The target is a DUF4276 family protein from Aphanizomenonaceae.

Target sequence: MKNVLEIILPKLIPEHISYICIPHQGKQDLCKSIPKKITAFRFKPETKFIIVHDQDSHDCIKLKSELLEICQNTENQNILIRIICHELESWFLGDLAAVEKAYVLKPQSLSHKQNKSKFRNPDQLNSAKAELRKLVTEYYPGTHSKAIAPYLSLTENKSRSFQIFLDGIKKILN

Starting minibinder: MFDFDIILPPGYTAEIVDRSDDNGFALYQIKDENGEVIAVIIITKDGYLFIAAKDDKKHVIIIIR

The two are predicted to dock like this:
């Protein structure tokens, strides 16, 4: 996730806004970290916080409720919470042209499939990672997610999860 | 975890208020001679340096799992 965000965020965040991505080792580690980071920045109250968590094995609604409670206890109102439901790979299936470019495939070899029912709503797939592995010769999440991310369109992606993520970031930065 | 030095004017202090070897960062609050926090410094094991000072430009902290 961090590798993909570090490629996408420079395209969304204006140059006059400084940012840092801090990775965490699971939900408990992230939950303990939130109040520490918010407290450390109280001297600069305009500081904004974006909390990004994948769904992993958690219930998406329950996970969001837990994070909201932690953030409300800090009394900071400059916090955005985004949970990626279900898998990051849904973002890649929303832009098959980006996958095509990353794998150096023939033009239209994957992108012509984008309007098939499966790929019009990629967030509804049970396993986006498994579907991506059917389309390409190999997919390793760390390596290939980093390869695909530079080609992702910020305006033409069939993943609603990706659109909601982008819109949330743009909104908190206003 | 990783070695670095913070050199400050007389009367100024740096206090580590959060760190993680597993996540590869150390977070310092910089206090002036009156004990007021004037900056946060985050240093990563990759050597990235993030500084947020009082009355500086806008900052965004992105907390990822």
């Amino acid at each position: 996730m961090k590798n993909v965000l570090e490629i996408i965020l420079p395209k969304l965040i204006p140059e006059h806004i400084s940012y840092i991505c801090i990775p965490h080792q699971g939900k408990q580690d992230l939950c303990k970290s939130i109040p520490k980071k918010i407290t450390a920045f109280r001297f600069k109250p305009e500081t904004k916080f974006i909390i990004v968590h994948d769904q992993d094995s958690h219930d998406c609604i329950k996970l969001k409720s837990e994070l909201l409670e932690i953030c409300q206890n800090t009394e900071n109102q400059n916090i955005l919470i985004r949970i990626i439901c279900h898998e990051l790979e849904s973002w890649f299936l929303g832009d098959l042209a980006a996958v095509e470019k990353a794998y150096v495939l023939k033009p239209q070899s994957l992108s012509h499939k984008q309007n098939k029912s499966k790929f019009r709503n990629p967030d509804q797939l049970n396993s986006a990672k498994a579907e991506l592995r059917k389309l390409v010769t190999e997919y390793y999440p760390g390596t290939h997610s980093k390869a695909i991310a530079p080609y992702l369109s910020l305006t033409e992606n069939k993943s609603r999860s990706f659109q909601i993520f982008l819109d949330g970031i743009k909104k908190i930065l206003n | 975890m990783f070695d670095f030095d913070i050199i400050l004017p007389p009367g100024y202090t740096a206090e580590i208020v959060d760190r993680s070897d597993d996540n590869g960062f150390a977070l310092y609050q910089i206090k002036d001679e009156n004990g007021e926090v004037i900056a946060v410094i985050i240093i990563t094991k990759d050597g990235y340096l993030f500084i947020a000072a009082k009355d500086d430009k806008k900052h965004v902290i992105i907390i990822i799992r």

Every structure and binding effect described here is a computer prediction, not a measurement.

## Leu27Trp and Ile61Leu

What do Leu27Trp and Ile61Leu do in the binder's second and fifth strands? The candidate comes out behind the starting design in the prediction. Trp27 trades target Ala40 for Ile22 and Phe41, while Leu61 adds target Ile22. Binder Ile42 and Phe50 lose target Phe41, which suggests crowding.

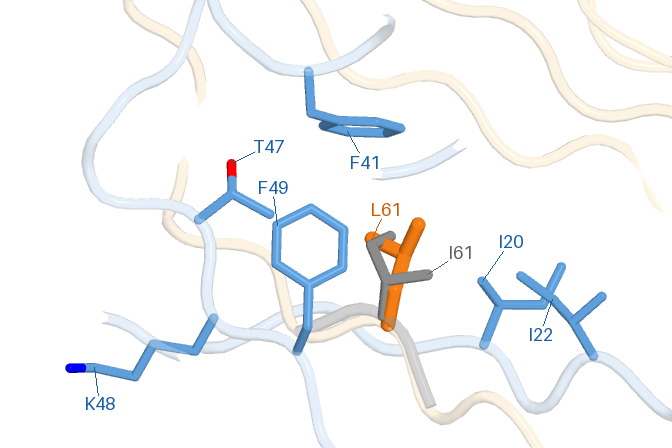
Ile61Leu, with the old side chain gray, the new one orange and target residues including Ile22, Phe41 and Phe49 blue. Throughout, dashed lines are the polar contacts of just the one model drawn; the discussion ignores those that don't recur across predictions.

## Arg65Leu

What about Arg65Leu, at the end of the fifth strand? It brings a predicted gain and becomes the working design. Arginine formed salt bridges with target Asp54 and Asp56, whereas leucine settles among target Met1, Lys2, Cys21, Ile22, Pro23 and Val52.

That is roughly where binder Ile64 sat, so the strand's register, its alignment with the neighboring target strands, has slipped by one residue. Leucine probably suits this largely nonpolar pocket, favoring the new alignment.

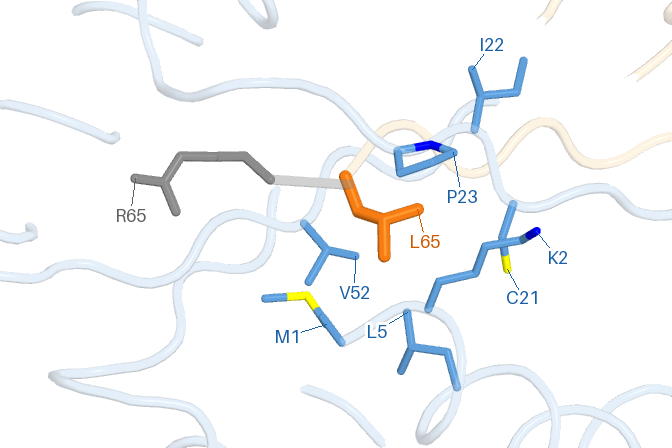
Arg65Leu with target Met1, Lys2, Cys21 and Val52.

## Ala39Ile and Ile62Trp

How does Ala39Ile in the third strand fare with Ile62Trp in the fifth? The modelled interaction gets much weaker. Binder position 39 only grazes target Phe43 either way. Trp62 keeps isoleucine's contacts with target Phe41 and Phe49 but spreads to Ile20, Ile22 and Lys37, and binder Leu27 loses that lysine. The large ring may disturb neighboring packing.

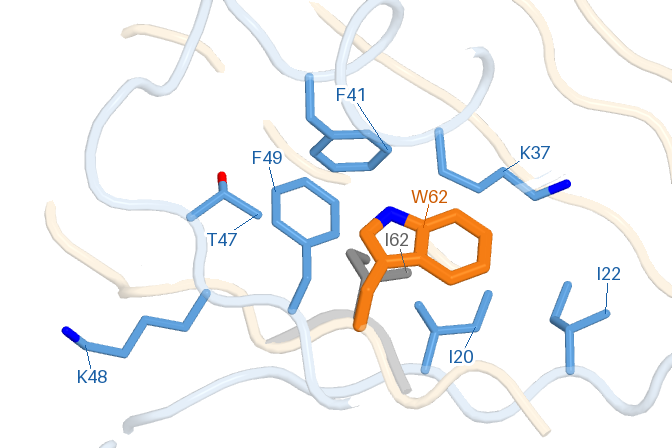
Ile62Trp with target Ile20, Lys37, Phe41 and Phe49.

## Lys58Arg

Does Lys58Arg, in the loop before the fifth strand, matter? It causes a large predicted loss. Lysine only brushed target His16, Ser18 and Lys44, while arginine forms a salt bridge with target Asp56, on another part of the surface. This suggests altered docking despite the unchanged charge.

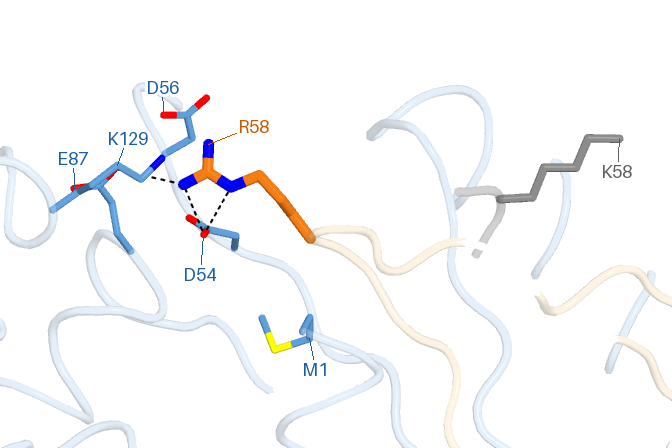
Lys58Arg near target Asp54 and Asp56, with the old binder laid onto the new pose.

## Ile63Thr

What follows from Ile63Thr in the fifth strand? The candidate falls far behind in the prediction, and its pose shifts. Isoleucine lay against target Leu9, Tyr19, Ile20, Cys21 and Ile50. Threonine sits by target His24, Leu30 and Lys37, back in the starting register. A smaller, polar side chain probably holds the nonpolar site poorly.

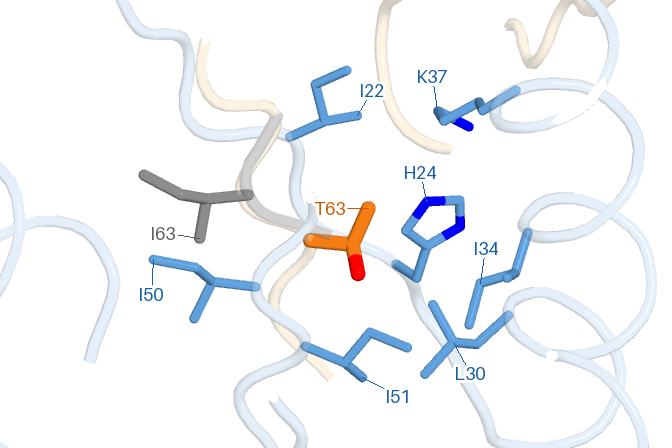
Ile63Thr with target His24, Leu30 and Lys37.

## Asn23Tyr

How does a binder loop respond to Asn23Tyr? The modelled interaction weakens. Asparagine hydrogen-bonded to target Gln25 and Asp29. Tyrosine rests along target Pro23, His24 and Gln25 and bonds to the His24 backbone, which apparently does not compensate for the lost bonds.

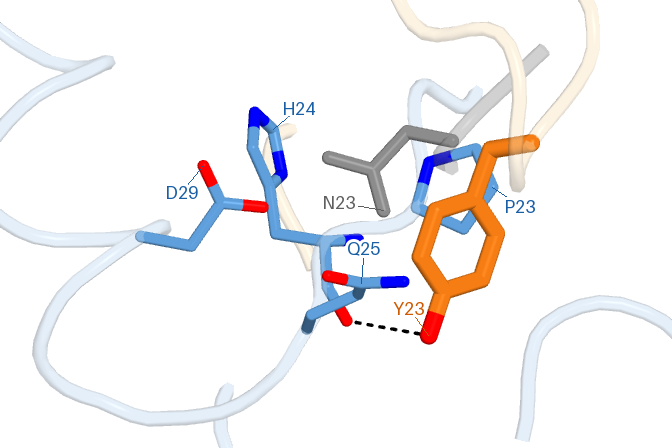
Asn23Tyr with target Pro23, His24, Gln25 and Asp29.

## Val40Trp and Phe50Ser

What if Val40Trp adds a ring to the third strand while Phe50Ser removes one from the fourth? The predicted loss is large. Trp40 extends beyond target Phe41 and Phe43 to Ala40 and Lys44, while binder Leu27 and Gln29 lose target Ala40. Ser50 gives up phenylalanine's packing along target Ser18, Tyr19 and Ile20. Either mutation could be responsible.

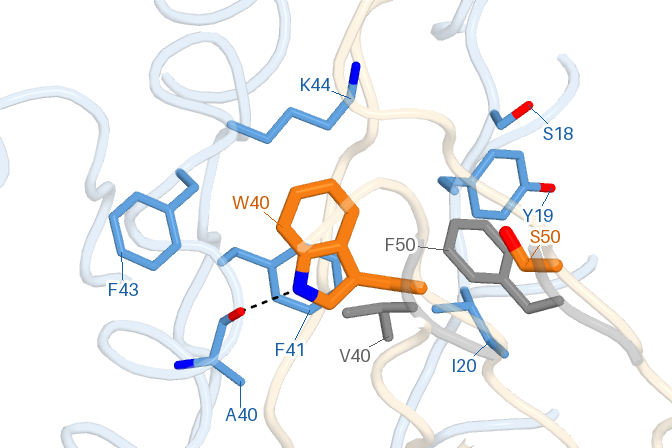
Val40Trp and Phe50Ser with target Ser18, Ile20, Ala40 and Phe41.

## Ala26Ile and Ile61Thr

Where do Ala26Ile in the second strand and Ile61Thr in the fifth lead? The candidate comes out ahead in the prediction, and both join the working design. Binder position 26 has no consistent target contact before or after. Thr61 keeps the backbone bonds to target Ser18 and Ile20 and the packing against Lys48 and Ile50, exchanging target Ile17 for Leu173.

Binder Phe50 and Val60 also gain contact with target Phe41. Isoleucine may steady its strand, and threonine may suit a site beside lysine, but neither is tested alone.

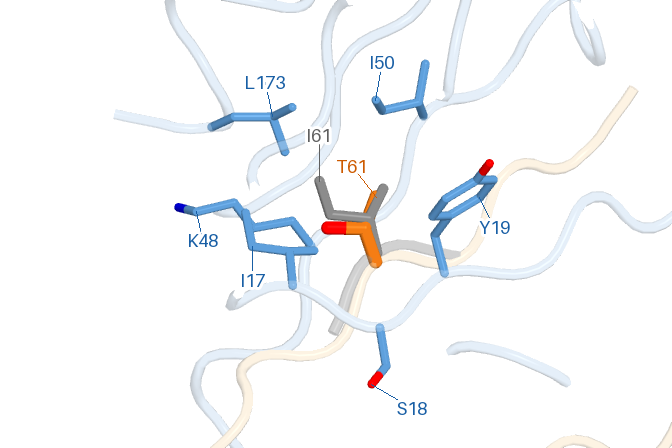
Ile61Thr with target Ile17, Lys48, Ile50 and Leu173.

## Asn23Glu and Ala39Gly

What comes of pairing Asn23Glu in the loop with Ala39Gly in the third strand? The result is a predicted loss. Glu23 still bonds to target Gln25 but not Asp29, whose negative charge may repel it. Gly39, like alanine, hardly reaches target Phe43, though it could loosen the strand.

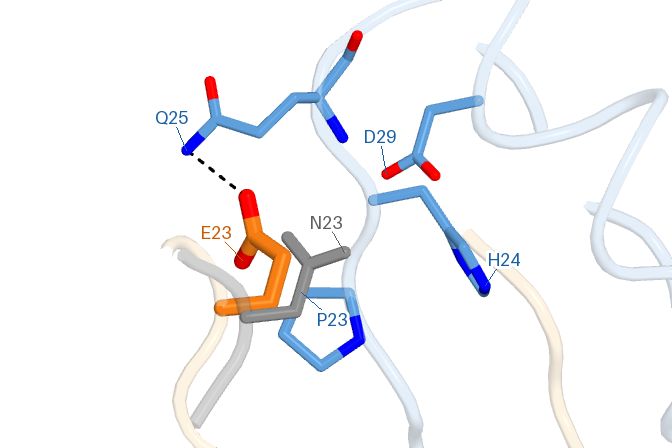
Asn23Glu with target Gln25 and Asp29.

## Ala52Arg and Lys58Asn

How about Ala52Arg in the fourth strand, with Lys58Asn in the following loop? The modelled interaction becomes far weaker. Alanine made little contact, whereas Arg52 reaches target Ser18 and Phe41 and puts positive charge near target Lys44. Asn58 loses lysine's packing against target His16. Repulsion and a disturbed loop are both plausible causes.

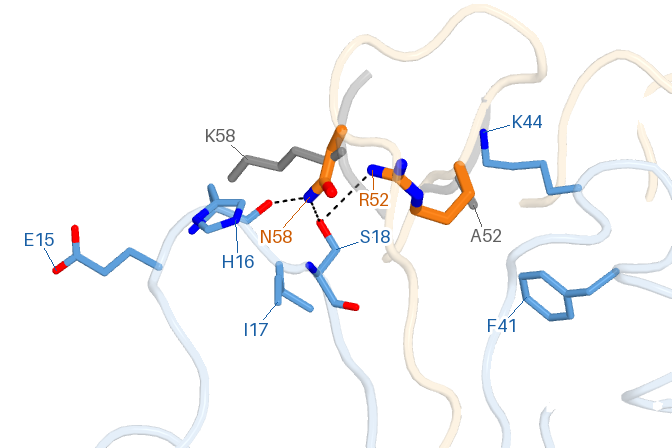
Ala52Arg and Lys58Asn with target His16, Ser18, Phe41 and Lys44.

## Asn23Thr and Tyr48Ile

Do Asn23Thr in the loop and Tyr48Ile in the fourth strand change things? The prediction is about level, so neither is kept. Thr23 replaces the bonds to target Gln25 and Asp29 with bonding to the Pro23 backbone. Ile48 largely lets go of target Ile20, suggesting that tyrosine's contact is dispensable or offset elsewhere.

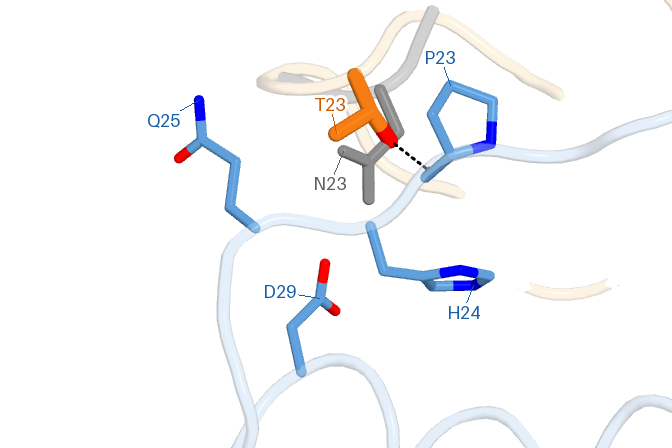
Asn23Thr with target Pro23, Gln25 and Asp29.

## His59Pro and Ile63Val

What happens with His59Pro and Ile63Val together in the fifth strand? The modelled interaction holds about steady, and the working design stays. Pro59, lacking a backbone NH, loses the bond to target His16 but packs against it and stays bonded to Ser18. Val63 keeps the register and touches target Leu9 and Cys21, though no longer Tyr19 or Ile50.

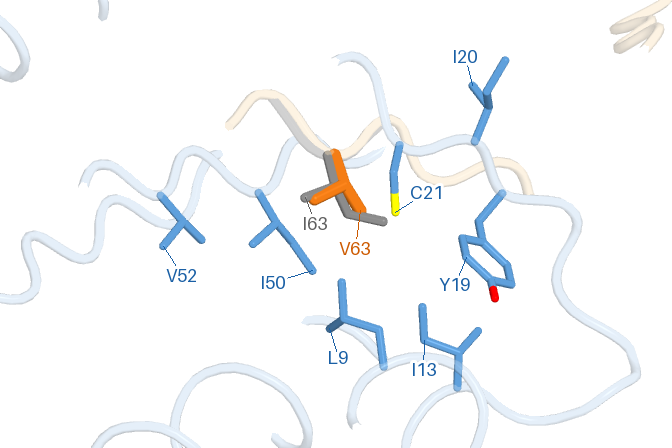
Ile63Val with target Leu9, Tyr19, Cys21 and Ile50.

## Leu27Ser and Leu65Phe

How do Leu27Ser in the second strand and Leu65Phe at the binder's tip compare? They come out behind in the prediction. Ser27 abandons leucine's contacts with target Lys37 and Ala40. Phe65 stays in the pocket and adds target Leu5, but binder Ile64 loses target Ile34. Lost packing at either site may contribute.

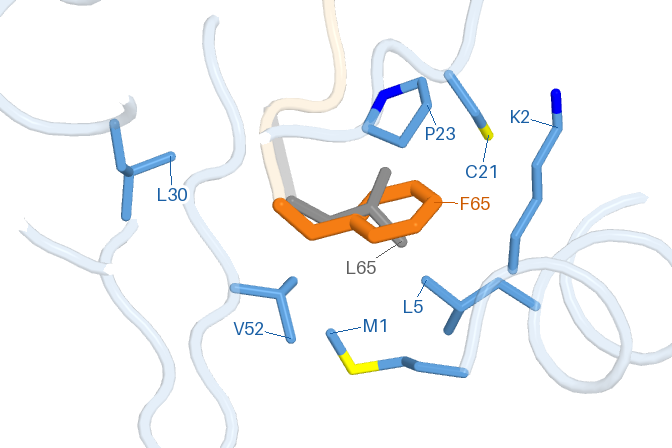
Leu65Phe with target Met1, Leu5, Cys21 and Val52.

## Ala39Val and Lys54Glu

What is the effect of Ala39Val in the third strand plus Lys54Glu in the last loop? A large predicted loss follows. Their own contacts do not explain it: position 39 still skims target Phe43, and position 54 still rests on it. Binder Lys58 and His59 lose target His16, so the charge reversal may rearrange the loop.

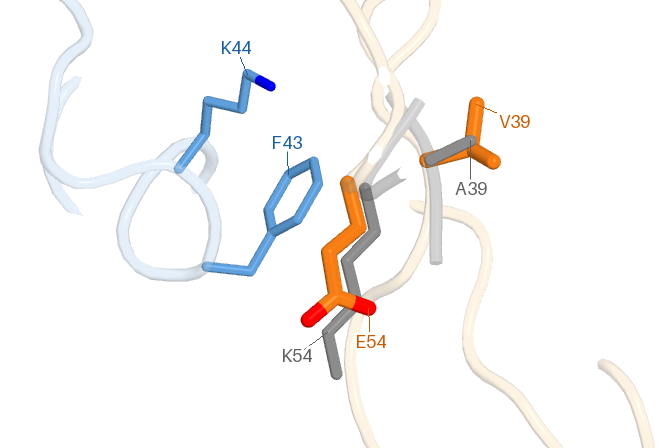
Lys54Glu and Ala39Val with target Phe43 and Lys44.

## Asp18Ala and Leu65Phe

What if Leu65Phe accompanies Asp18Ala in the first strand? The modelled interaction gets weaker. Alanine cannot make aspartate's salt bridges with target Lys36 and Lys37. Phe65 trades target Met1 for Leu5, and binder Ile64 again loses target Ile34. The missing charge is a likely cost, though the ring may share the blame.

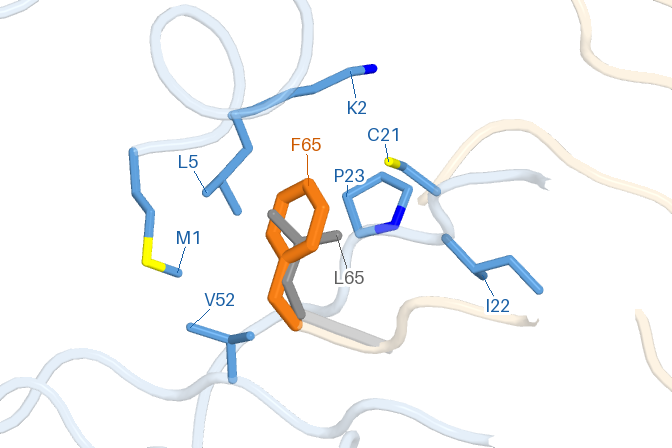
Leu65Phe with target Lys2, Leu5, Pro23 and Val52.

## Ile63Val

How does Ile63Val behave alone? It comes out behind in the prediction. Valine leaves the site by target Leu9 and Cys21 for Ile20, Phe41 and Phe49, taking over binder Ile62's backbone partners. The shorter side chain may fix the register less reliably, although it stayed put alongside Pro59.

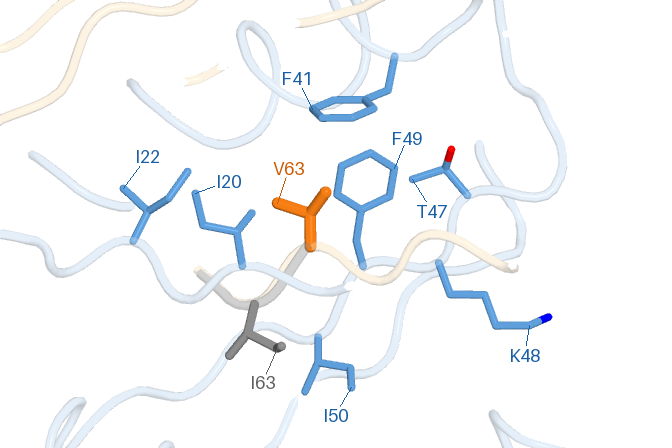
Ile63Val with target Ile20, Phe41 and Phe49.

## His59Pro

And His59Pro alone, at the start of the fifth strand? The prediction is essentially unchanged, and the mutation is not kept. Proline again loses the backbone bond to target His16 and retains that to Ser18. New packing against target His16 and Ile17 may compensate.

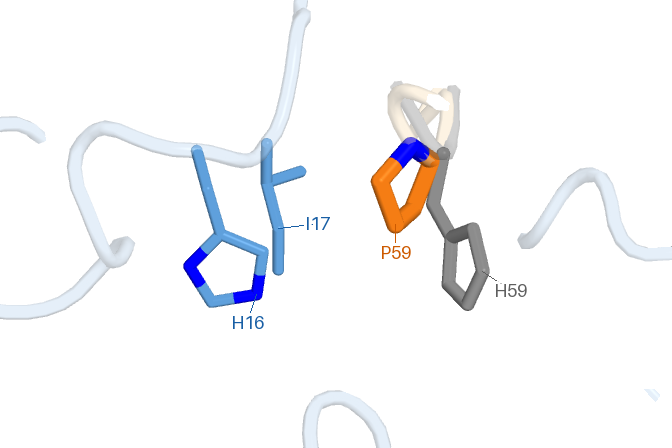
His59Pro with target His16 and Ile17.

## What the target wants

The best design in the predictions carries Ala26Ile, Ile61Thr and Arg65Leu, and comes out ahead of the start with a confidently modelled interface.

Final sequence: MFDFDIILPPGYTAEIVDRSDDNGFILYQIKDENGEVIAVIIITKDGYLFIAAKDDKKHVTIIIL

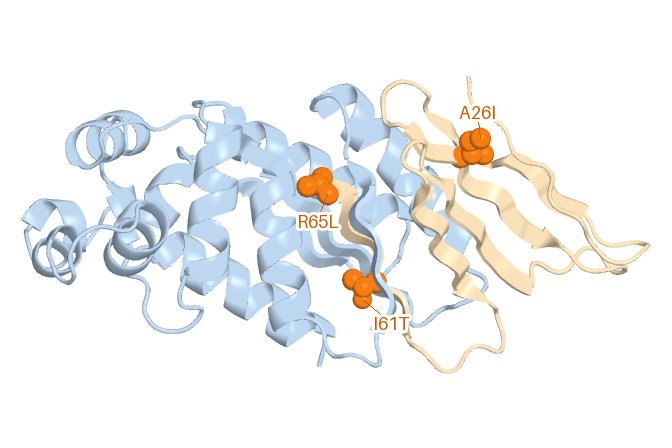
The final complex, with the target pale blue, the binder pale orange and side chains that differ from the start as orange spheres.

The predictions favor a binder strand, residues 59 to 65, whose backbone pairs with the target around Ser18 to Ile22 on one side and Lys48 to Val52 on the other. They favor medium-sized hydrophobic side chains along it: isoleucine at 62 to 64, and leucine at 65 in the pocket by target Cys21 and Val52. Binder position 61 accepts threonine.

Around that strand, the favored design keeps binder Leu27, Val40 and Phe50 for nonpolar packing, Asp18 opposite target Lys36 and Lys37, and a small, neutral hydrogen-bonding residue at 23. Binder position 59 tolerates proline.

The clearest things to avoid in the binder are threonine or a lone change to valine at 63, arginine at 58 or 65, and tyrosine at 23. Tryptophan at 27, 40 or 62, phenylalanine at 65, arginine at 52, glutamate at 54 and replacements for Ala39 also accompany predicted losses, but only paired mutations support those warnings.